# Recognition of a helical face on a DUF4406 protein

The surface covered by the binder is the exposed side of a helix, together with neighbouring loops and the end of the chain. It offers small hydrophobic side chains, interspersed with histidine and glutamate. The target is a DUF4406 domain-containing protein from Oxalobacteraceae, and its partner is a helical minibinder of 85 residues. All structures and binding outcomes described here are computed predictions, not measurements.

Target sequence: MKVYIAGPMTGLPGLNFPAFHVATAELRAQGHTVINPAEVNPDQTTSWEECMRRDIAELVTCDRIHLLPGWEVSRGATLEHHIATQLSLAVTLHPA

Starting binder: LERVIRIVATVLEEQLGLKPRYSPRELRFFGQTILAAAQLFGLSKRDTYRVARELARRFNVTRREMDNALREILGWSDEDIRRNR

In silico complex, binder last:
Amino acid sequence: MKVYIAGPMTGLPGLNFPAFHVATAELRAQGHTVINPAEVNPDQTTSWEECMRRDIAELVTCDRIHLLPGWEVSRGATLEHHIATQLSLAVTLHPA
Amino acid sequence: LERVIRIVATVLEEQLGLKPRYSPRELRFFGQTILAAAQLFGLSKRDTYRVARELARRFNVTRREMDNALREILGWSDEDIRRNR
């Protein structure tokens, strides 16, 4: 499956990149193709809007959205979840 | 626990590489990755310490550096470290 990872970044240490990397490594070990936003937008100074443009472009190519803990309070992750739902992507949740 | 260690090792190799020494920034990333794994996989403190110790061994992180990361990044007390060693 081609899986997009969504979760909170803004306001977290290191933009929460370690959590994205760990989840990515787990899903790749299971044989999935993974779109990791921390790999799509590695520069922490890139604007939110530019990051979202790049992220959404990747998301629409995916079969599944995988939601990290805390996604519910993230502006970007909730938007991505809504898009994924409207596009009938599969939804999985990573346990908190 | 072997699976968790393998996943975290993959992240550390990709992001830091294997080096004889790591900068303070890199040691913070080591700690943050251990924290992320503990949270995402629901690890007990004992299992978190076991994972951290094995990765410190593989990545040439000293026991002192590892314990500092547990205190500073994961918020462990000296008692938490002693109890789970």
């Amino acid at each position: 499956m081609k899986v997009y990872i969504a979760g909170p970044m803004t306001g977290l240490p290191g933009l929460n990149f370690p959590a994205f990397h760990v989840a990515t490594a787990e899903l790749r070990a299971q044989g999935h193709t993974v779109i990791n936003p921390a790999e799509v937008n590695p520069d922490q100074t890139t604007s939110w809007e530019e990051c979202m443009r790049r992220d959404i472009a990747e998301l629409v190519t995916c079969d599944r959205i995988h939601l990290l803990p805390g996604w519910e309070v993230s502006r970007g992750a909730t938007l991505e979840h809504h898009i994924a739902t409207q596009l009938s992507l599969a939804v999985t949740l990573h346990p908190a | 626990l072997e699976r968790v260690i393998r996943i975290v090792a993959t992240v550390l190799e990709e992001q830091l590489g294997l080096k004889p020494r790591y900068s303070p920034r890199e040691l913070r990333f080591f700690g943050q990755t251990i924290l992320a794994a503990a949270q995402l996989f629901g690890l007990s403190k004992r299992d978190t310490y076991r994972v951290a110790r094995e990765l410190a061994r593989r990545f040439n992180v000293t026991r002192r550096e590892m314990d500092n990361a547990l205190r500073e990044i994961l918020g462990w007390s000296d008692e938490d470290i002693r109890r789970n060693r």

From binder helix 1, Arg3 forms a salt bridge with target Glu26, while Ile7, Val11 and Gln15 lie along target His21, Val22, Ala25 and Glu26. Binder Glu14 sits near the like charge of target Glu39. From binder helix 2, Phe29, Gln32 and Ala36 gather around target Pro18, and Leu40 and Phe41 meet target Val22. Each mutant is built on and compared with the incumbent, the best design so far.

## 1. S23T+I81V

The prediction puts S23T+I81V roughly on par with the incumbent. Neither binder position 23, in a loop, nor position 81, in helix 5, has a lasting contact with the target before or after. Conservative changes off the interface plausibly leave recognition undisturbed, and the starting design stays.

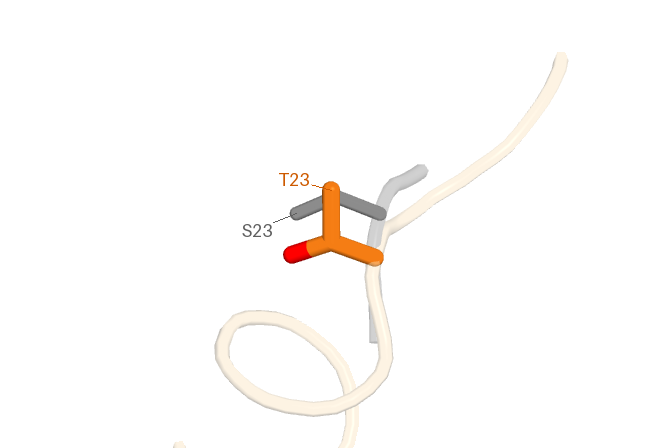
Binder change S23T, with the old side chain gray and the new one orange; target residues, blue in close-ups, are too distant to appear here. Only one of the repeated predictions is pictured each time, with dashes for its possible hydrogen bonds; a bond that most other predictions lack is treated as absent in the text.

## 2. T10V+Q39F+F41R

Following T10V+Q39F+F41R, the complex is predicted to be less stable. In binder helix 2, Arg41 gives up the phenyl ring's packing against target Val22 and Glu26 for a salt bridge to Glu26. Binder Arg3 loses its own bridge, suggesting that the arginines compete for one carboxylate.

Binder Phe39 gains contact with target Leu15 and Pro69, but the backbone hydrogen bond from binder Leu40 to target His94 disappears. Binder position 10 only grazes target Ala25 in either form. The changes are dropped.

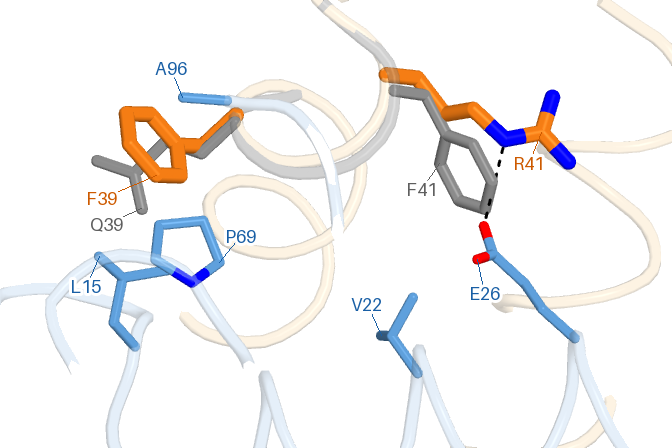
Binder changes F41R and Q39F, with target Leu15, Val22, Glu26, Pro69 and Ala96.

## 3. I7L+A36G

For the modelled complex, I7L+A36G is strongly affinity-reducing. In the incumbent, binder Ile7 rests against target Ala25 and Glu26, and binder Ala36 against target Pro18 and Ala19. The mutant cannot be placed reliably on the target and is discarded. Leucine branches differently from isoleucine, while glycine removes a methyl group and tends to loosen helices, so either change could be responsible.

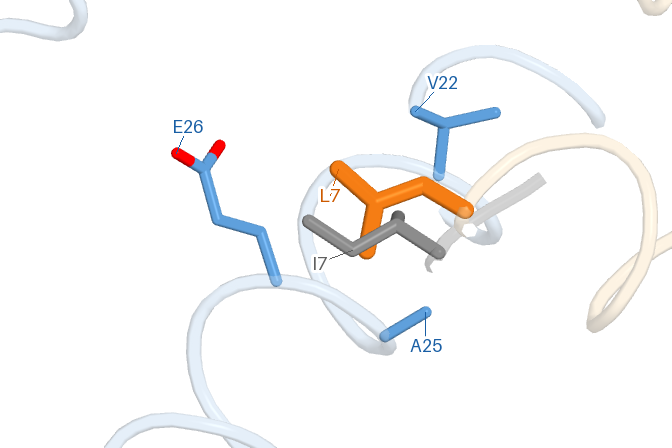
Binder change I7L, with target Val22, Ala25 and Glu26.

## 4. L40F+F41Y

The L40F+F41Y mutant probably binds better, according to the prediction. Near the end of binder helix 2, Leu40 contacts target Ala19, Val22, Pro69 and His94. Its replacement keeps target Val22 and His94 and exchanges the others for Ala23 and Glu26, although the backbone hydrogen bond to His94 is no longer seen.

Binder Tyr41 loses contact with target Val22 but stays against Glu26 and adds a hydrogen bond to it. A neutral hydroxyl can apparently share this carboxylate with binder Arg3. The two changes cannot be credited separately, and both enter the incumbent.

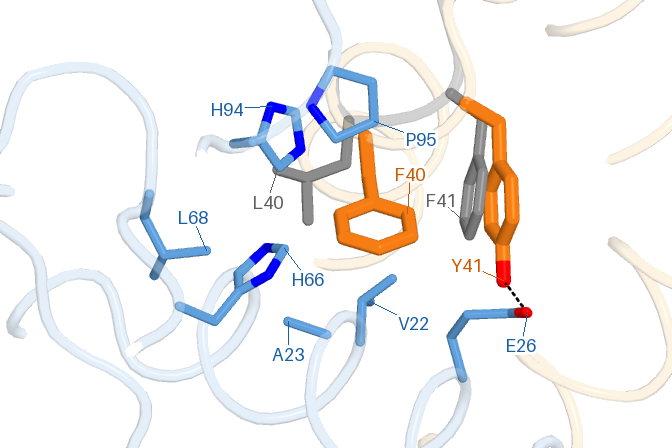
Binder changes L40F and F41Y, with target residues including Val22, Ala23, Glu26 and His94.

## 5. Q39R+F40L+Y41F

The Q39R+F40L+Y41F mutant is expected to bind less tightly than the incumbent. Binder Leu40 regains the backbone hydrogen bond to target His94 but does not reach Glu26, and binder Phe41 lacks the hydroxyl that bonds to that glutamate. Binder Arg39 merely brushes target Pro95. Weaker engagement of target Glu26 is a reasonable explanation, and the incumbent keeps Phe40 and Tyr41.

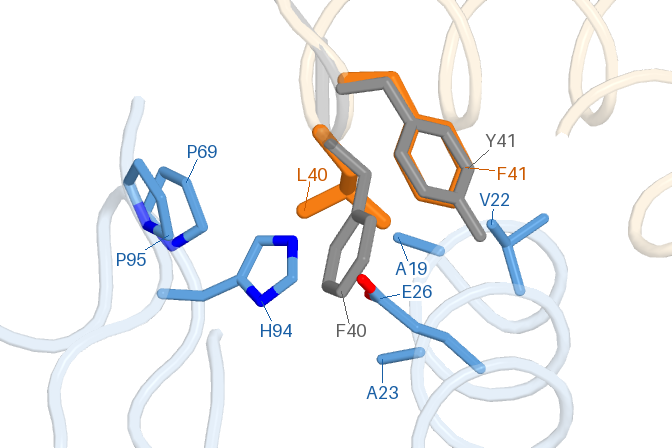
Binder changes F40L and Y41F, with target residues including Val22, Glu26, Pro69 and His94.

## 6. Q32M+A36V+Q39F

Predicted binding under Q32M+A36V+Q39F is severely impaired. Along binder helix 2, Met32 retains little of the glutamine's contact with target Pro18, Val36 reaches additionally to target Val22, and Phe39 meets target Pro69 and Ala96.

Meanwhile, binder Phe40 trades target Ala23 and Glu26 for Ala19 and Pro69, and binder Ile7 also loses target Glu26. The added bulk may shift how the binder sits, so that new contacts displace established ones. The incumbent stands.

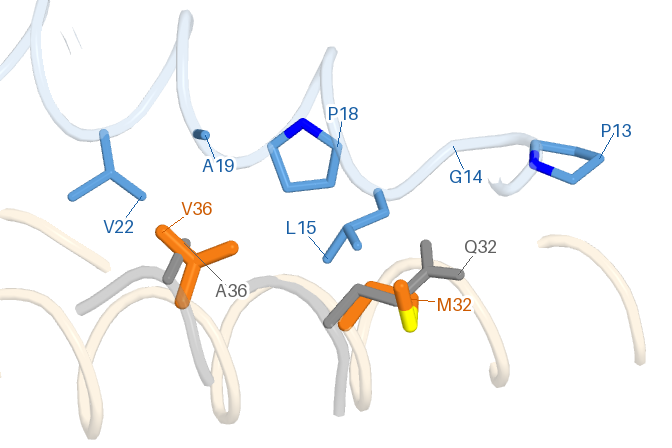
Binder changes A36V and Q32M, with target residues including Pro13, Pro18, Ala19 and Val22.

## 7. P24E+Q39K+F40E

The prediction makes P24E+Q39K+F40E a much looser binder than the incumbent, with no dependable bound arrangement. Of these helix 2 residues, binder Pro24 and Gln39 have little or no target contact, whereas Phe40 lies against target Val22, Ala23, Glu26 and His94. Glutamate at binder position 40 removes the ring and brings negative charge toward target Glu26. That is a likely cause, though not an isolated one, and the mutant is set aside.

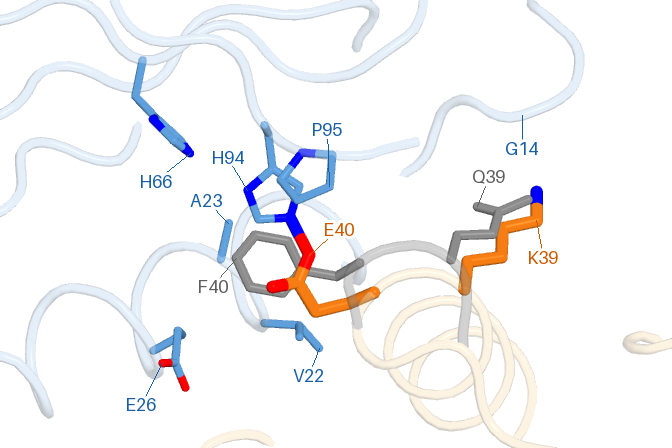
Binder changes F40E and Q39K, with target residues including Val22, Ala23, Glu26 and His94.

## 8. A36G+F40L+G42N

Following A36G+F40L+G42N, the modelled complex is far less stable. Without the alanine methyl, binder Gly36 loses target Pro18 and scarcely reaches Ala19. Binder Leu40 contacts target Ala19 and Pro69 in place of Ala23 and Glu26, and binder loop position 42 remains unengaged.

New contacts from binder Gln32 to target Pro13 and from binder Tyr41 to target Val22 evidently do not compensate, and nothing is kept. Both Gly36 mutants fare badly, which suggests that the methyl matters.

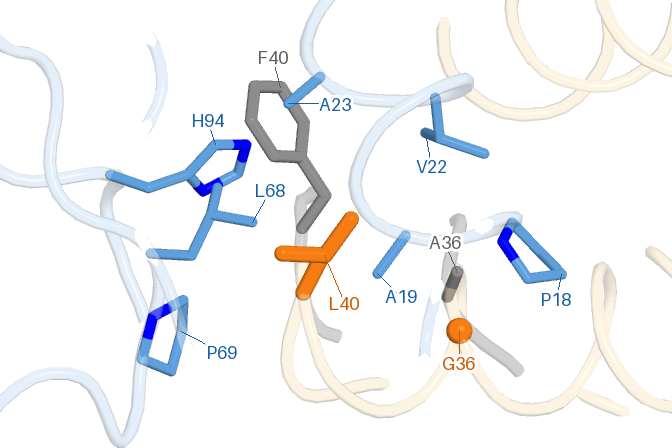
Binder changes F40L and A36G, with target residues including Pro18, Ala19, Val22 and His94.

## 9. V11R+A37Y

V11R+A37Y is computed to reduce affinity greatly. In the incumbent, Val11 of helix 1 fits against target His21 and Val22, while Ala37 of helix 2 just reaches the same valine. The mutant has no credible docking geometry and is not retained. Two large side chains, one charged, probably cannot be accommodated where the helices close around this hydrophobic spot.

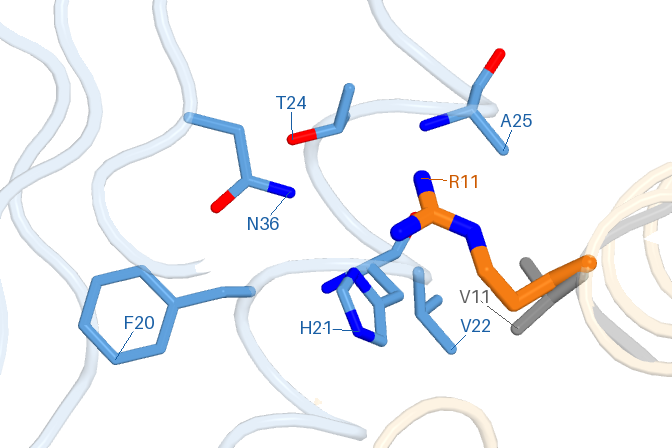
Binder change V11R, laid onto the earlier design's pose, with target residues including His21, Val22 and Ala25.

## 10. P20G+G42R+D47E

The P20G+G42R+D47E mutant probably binds better, as modelled. Binder Arg42, in the loop after helix 2, lightly touches target Pro95 and Ala96, where glycine has no persistent contact. Binder positions 20, in a loop, and 47, in helix 3, stay off the interface. So faint a contact hardly explains the gain, and effects on the binder's own fold may contribute. All three changes are carried forward.

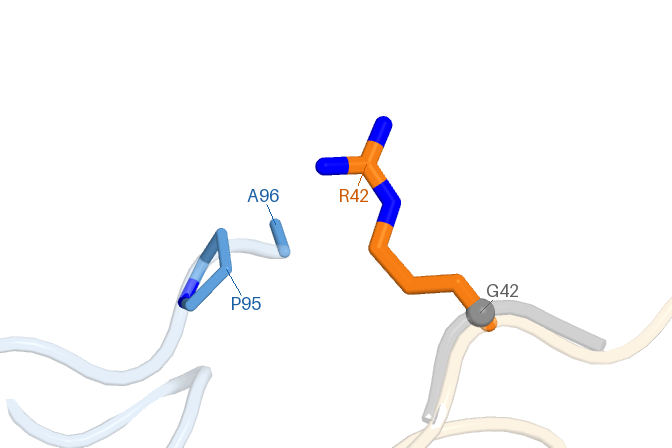
Binder change G42R, with target Pro95 and Ala96.

## 11. Q39K+I73T

The Q39K+I73T mutant is expected to bind more tightly than the incumbent. Neither binder position 39, in helix 2, nor position 73, in helix 4, holds a consistent target contact before or after. Binder Arg42, however, now settles against target Pro95. The benefit seems indirect, and the contacts do not reveal which change supplies it. Both join the incumbent.

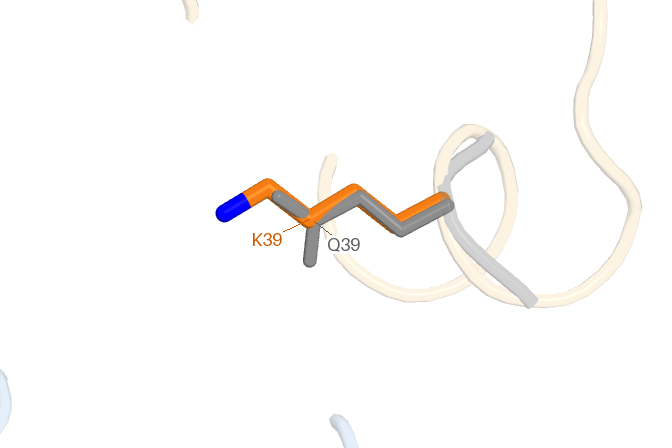
Binder change Q39K, with no target residue near enough to be drawn.

## 12. R3Y+V11W+Q32Y

Computed binding under R3Y+V11W+Q32Y is greatly impaired, and no trustworthy complex emerges. Binder Tyr3 cannot reproduce the arginine's salt bridge to target Glu26. Binder Trp11 is probably too bulky for the valine's place against target His21 and Val22, and binder Tyr32 puts a rigid ring where glutamine meets target Pro18. Any of these could contribute, and none is adopted.

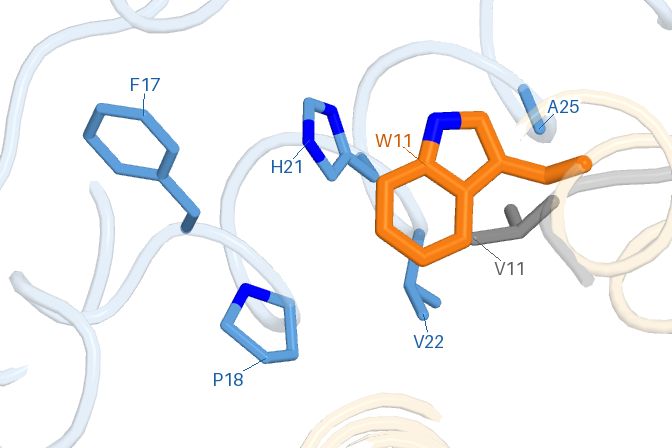
Binder change V11W, laid onto the earlier design's pose, with target Phe17, Pro18, His21, Val22 and Ala25.

## 13. V11I+Q32R

With V11I+Q32R, the binder is predicted to hold far more loosely than the incumbent. Binder Ile11 keeps target His21 and Val22 and adds Ala25, while binder Arg32 leaves target Pro18 for Pro13. The cost may come from losing that Pro18 contact or from crowding by the extra carbon of isoleucine. The incumbent keeps Val11 and Gln32.

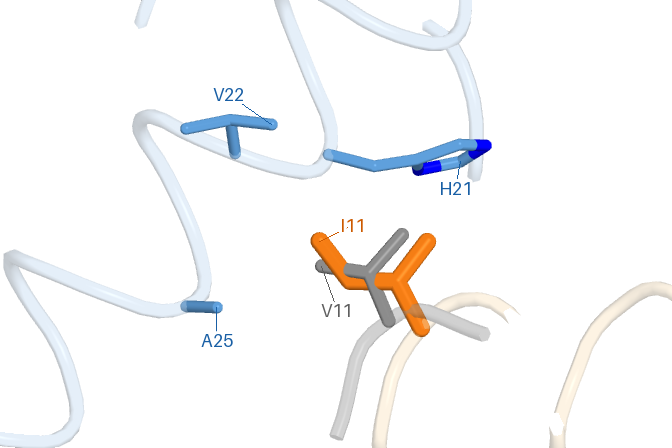
Binder change V11I, with target His21, Val22 and Ala25.

## 14. V11G+Y41Q

Following V11G+Y41Q, the complex is predicted to be much less stable, and its geometry is uncertain. Binder Gly11 has no side chain to cover target His21 and Val22. Binder Gln41 could in principle donate a hydrogen bond to target Glu26, but lacks the ring that lies against it. Both helices probably lose useful packing, and the mutant is dropped.

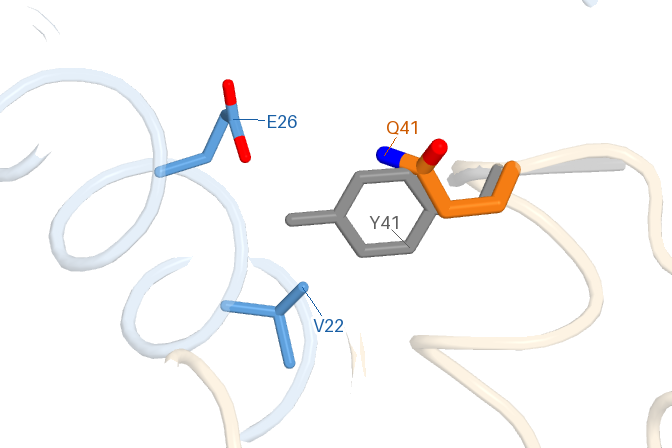
Binder change Y41Q, laid onto the earlier design's pose, with target Val22 and Glu26.

## 15. Q15S+A36F

For the modelled complex, Q15S+A36F sharply reduces affinity. The shorter Ser15 in binder helix 1 hardly reaches target His21. Binder Phe36 keeps target Ala19 but exchanges Pro18 for Val22, which binder Phe40 loses, as though the new ring displaces its neighbour. Binder Glu14 is no longer close to target Glu39, but any relief of repulsion is insufficient. The incumbent stays.

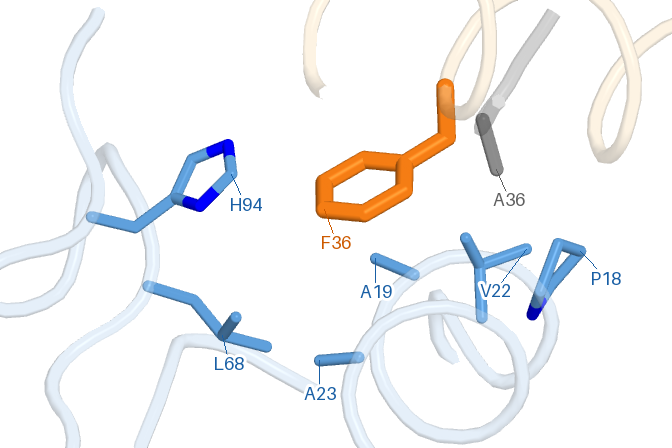
Binder change A36F, with target residues including Pro18, Ala19, Val22 and Ala23.

## 16. F40L+Y41F

The F40L+Y41F mutant probably binds far worse, by the prediction. Binder position 40 now has the backbone hydrogen bond to target His94 with either residue, so the difference appears to lie in the side chains. Binder Leu40 exchanges target Ala23 and Glu26 for Ala19 and Pro69, and binder Phe41 gains target Val22 but forfeits the hydrogen bond to Glu26. With no other change present, this reversal supports Phe40 and Tyr41 as a pair, and the incumbent retains them.

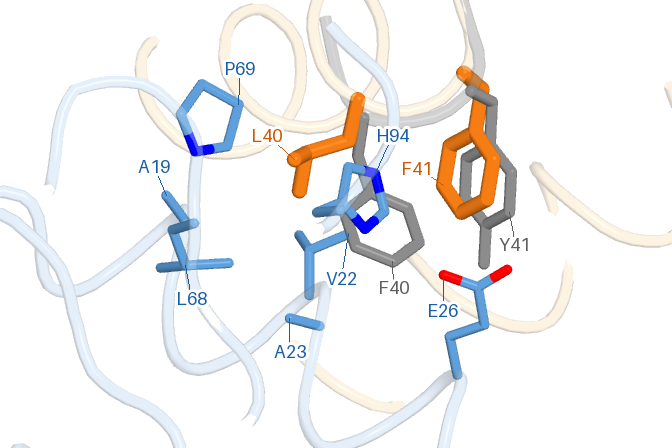
Binder changes F40L and Y41F, with target residues including Ala19, Val22, Ala23, Glu26 and His94.

## 17. F29A+A37D

The F29A+A37D mutant is expected to bind much less tightly than the incumbent, and it finds no well-defined position on the target. In binder helix 2, Ala29 removes the ring that spans target Pro18 and His21, while Asp37 introduces a charge beside target Val22. Lost packing and the cost of burying a carboxylate are both plausible causes. Neither change is kept.

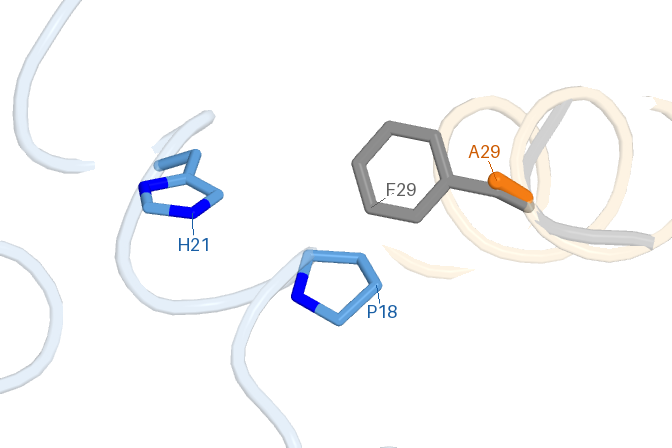
Binder change F29A, laid onto the earlier design's pose, with target Pro18 and His21.

## The resulting binder

The best design is mutant 11, which carries P20G+Q39K+L40F+F41Y+G42R+D47E+I73T. It is predicted to bind far better than the starting design, and its interface is modelled with confidence.

Final binder: LERVIRIVATVLEEQLGLKGRYSPRELRFFGQTILAAAKFYRLSKRETYRVARELARRFNVTRREMDNALRETLGWSDEDIRRNR

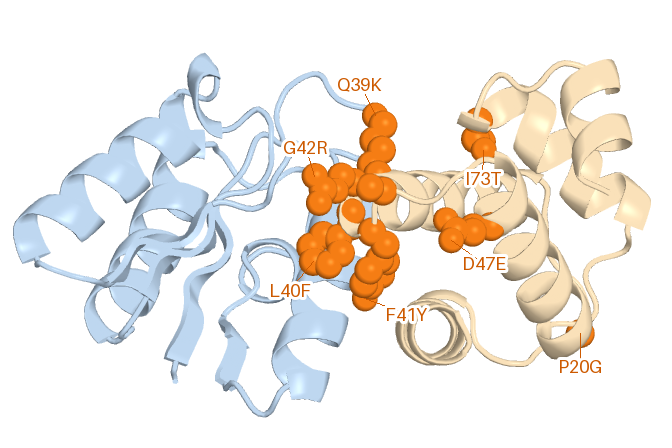
The whole final complex, with the target pale blue, the binder pale orange and the side chains that differ from the start as orange spheres.

## What this surface favors

The predictions favor close packing along the target helix from Pro18 to Glu26, with polar partners for that glutamate. Binder Arg3 supplies a salt bridge and Tyr41 a hydrogen bond, while Phe40 spans target Val22, Ala23, Glu26 and His94. The binder's Phe40 and Tyr41 pair has the firmest support, since introducing it helps and reversing it hurts.

Other preferences are inferred from combined changes. On the binder, they are branched aliphatic residues as in Ile7 and Val11, an aromatic ring at 29, glutamines at 15 and 32, and small alanines at 36 and 37. Binder Arg42 extends the interface to target Pro95, though its individual contribution is unknown.

The predictions disfavor mutants with glycine or larger side chains at binder positions 11 and 36, acidic residues at 37 or 40, or an arginine at 41 that may compete with Arg3. New contacts at the rim appear to be a poor trade for established ones at target Pro18 and Glu26.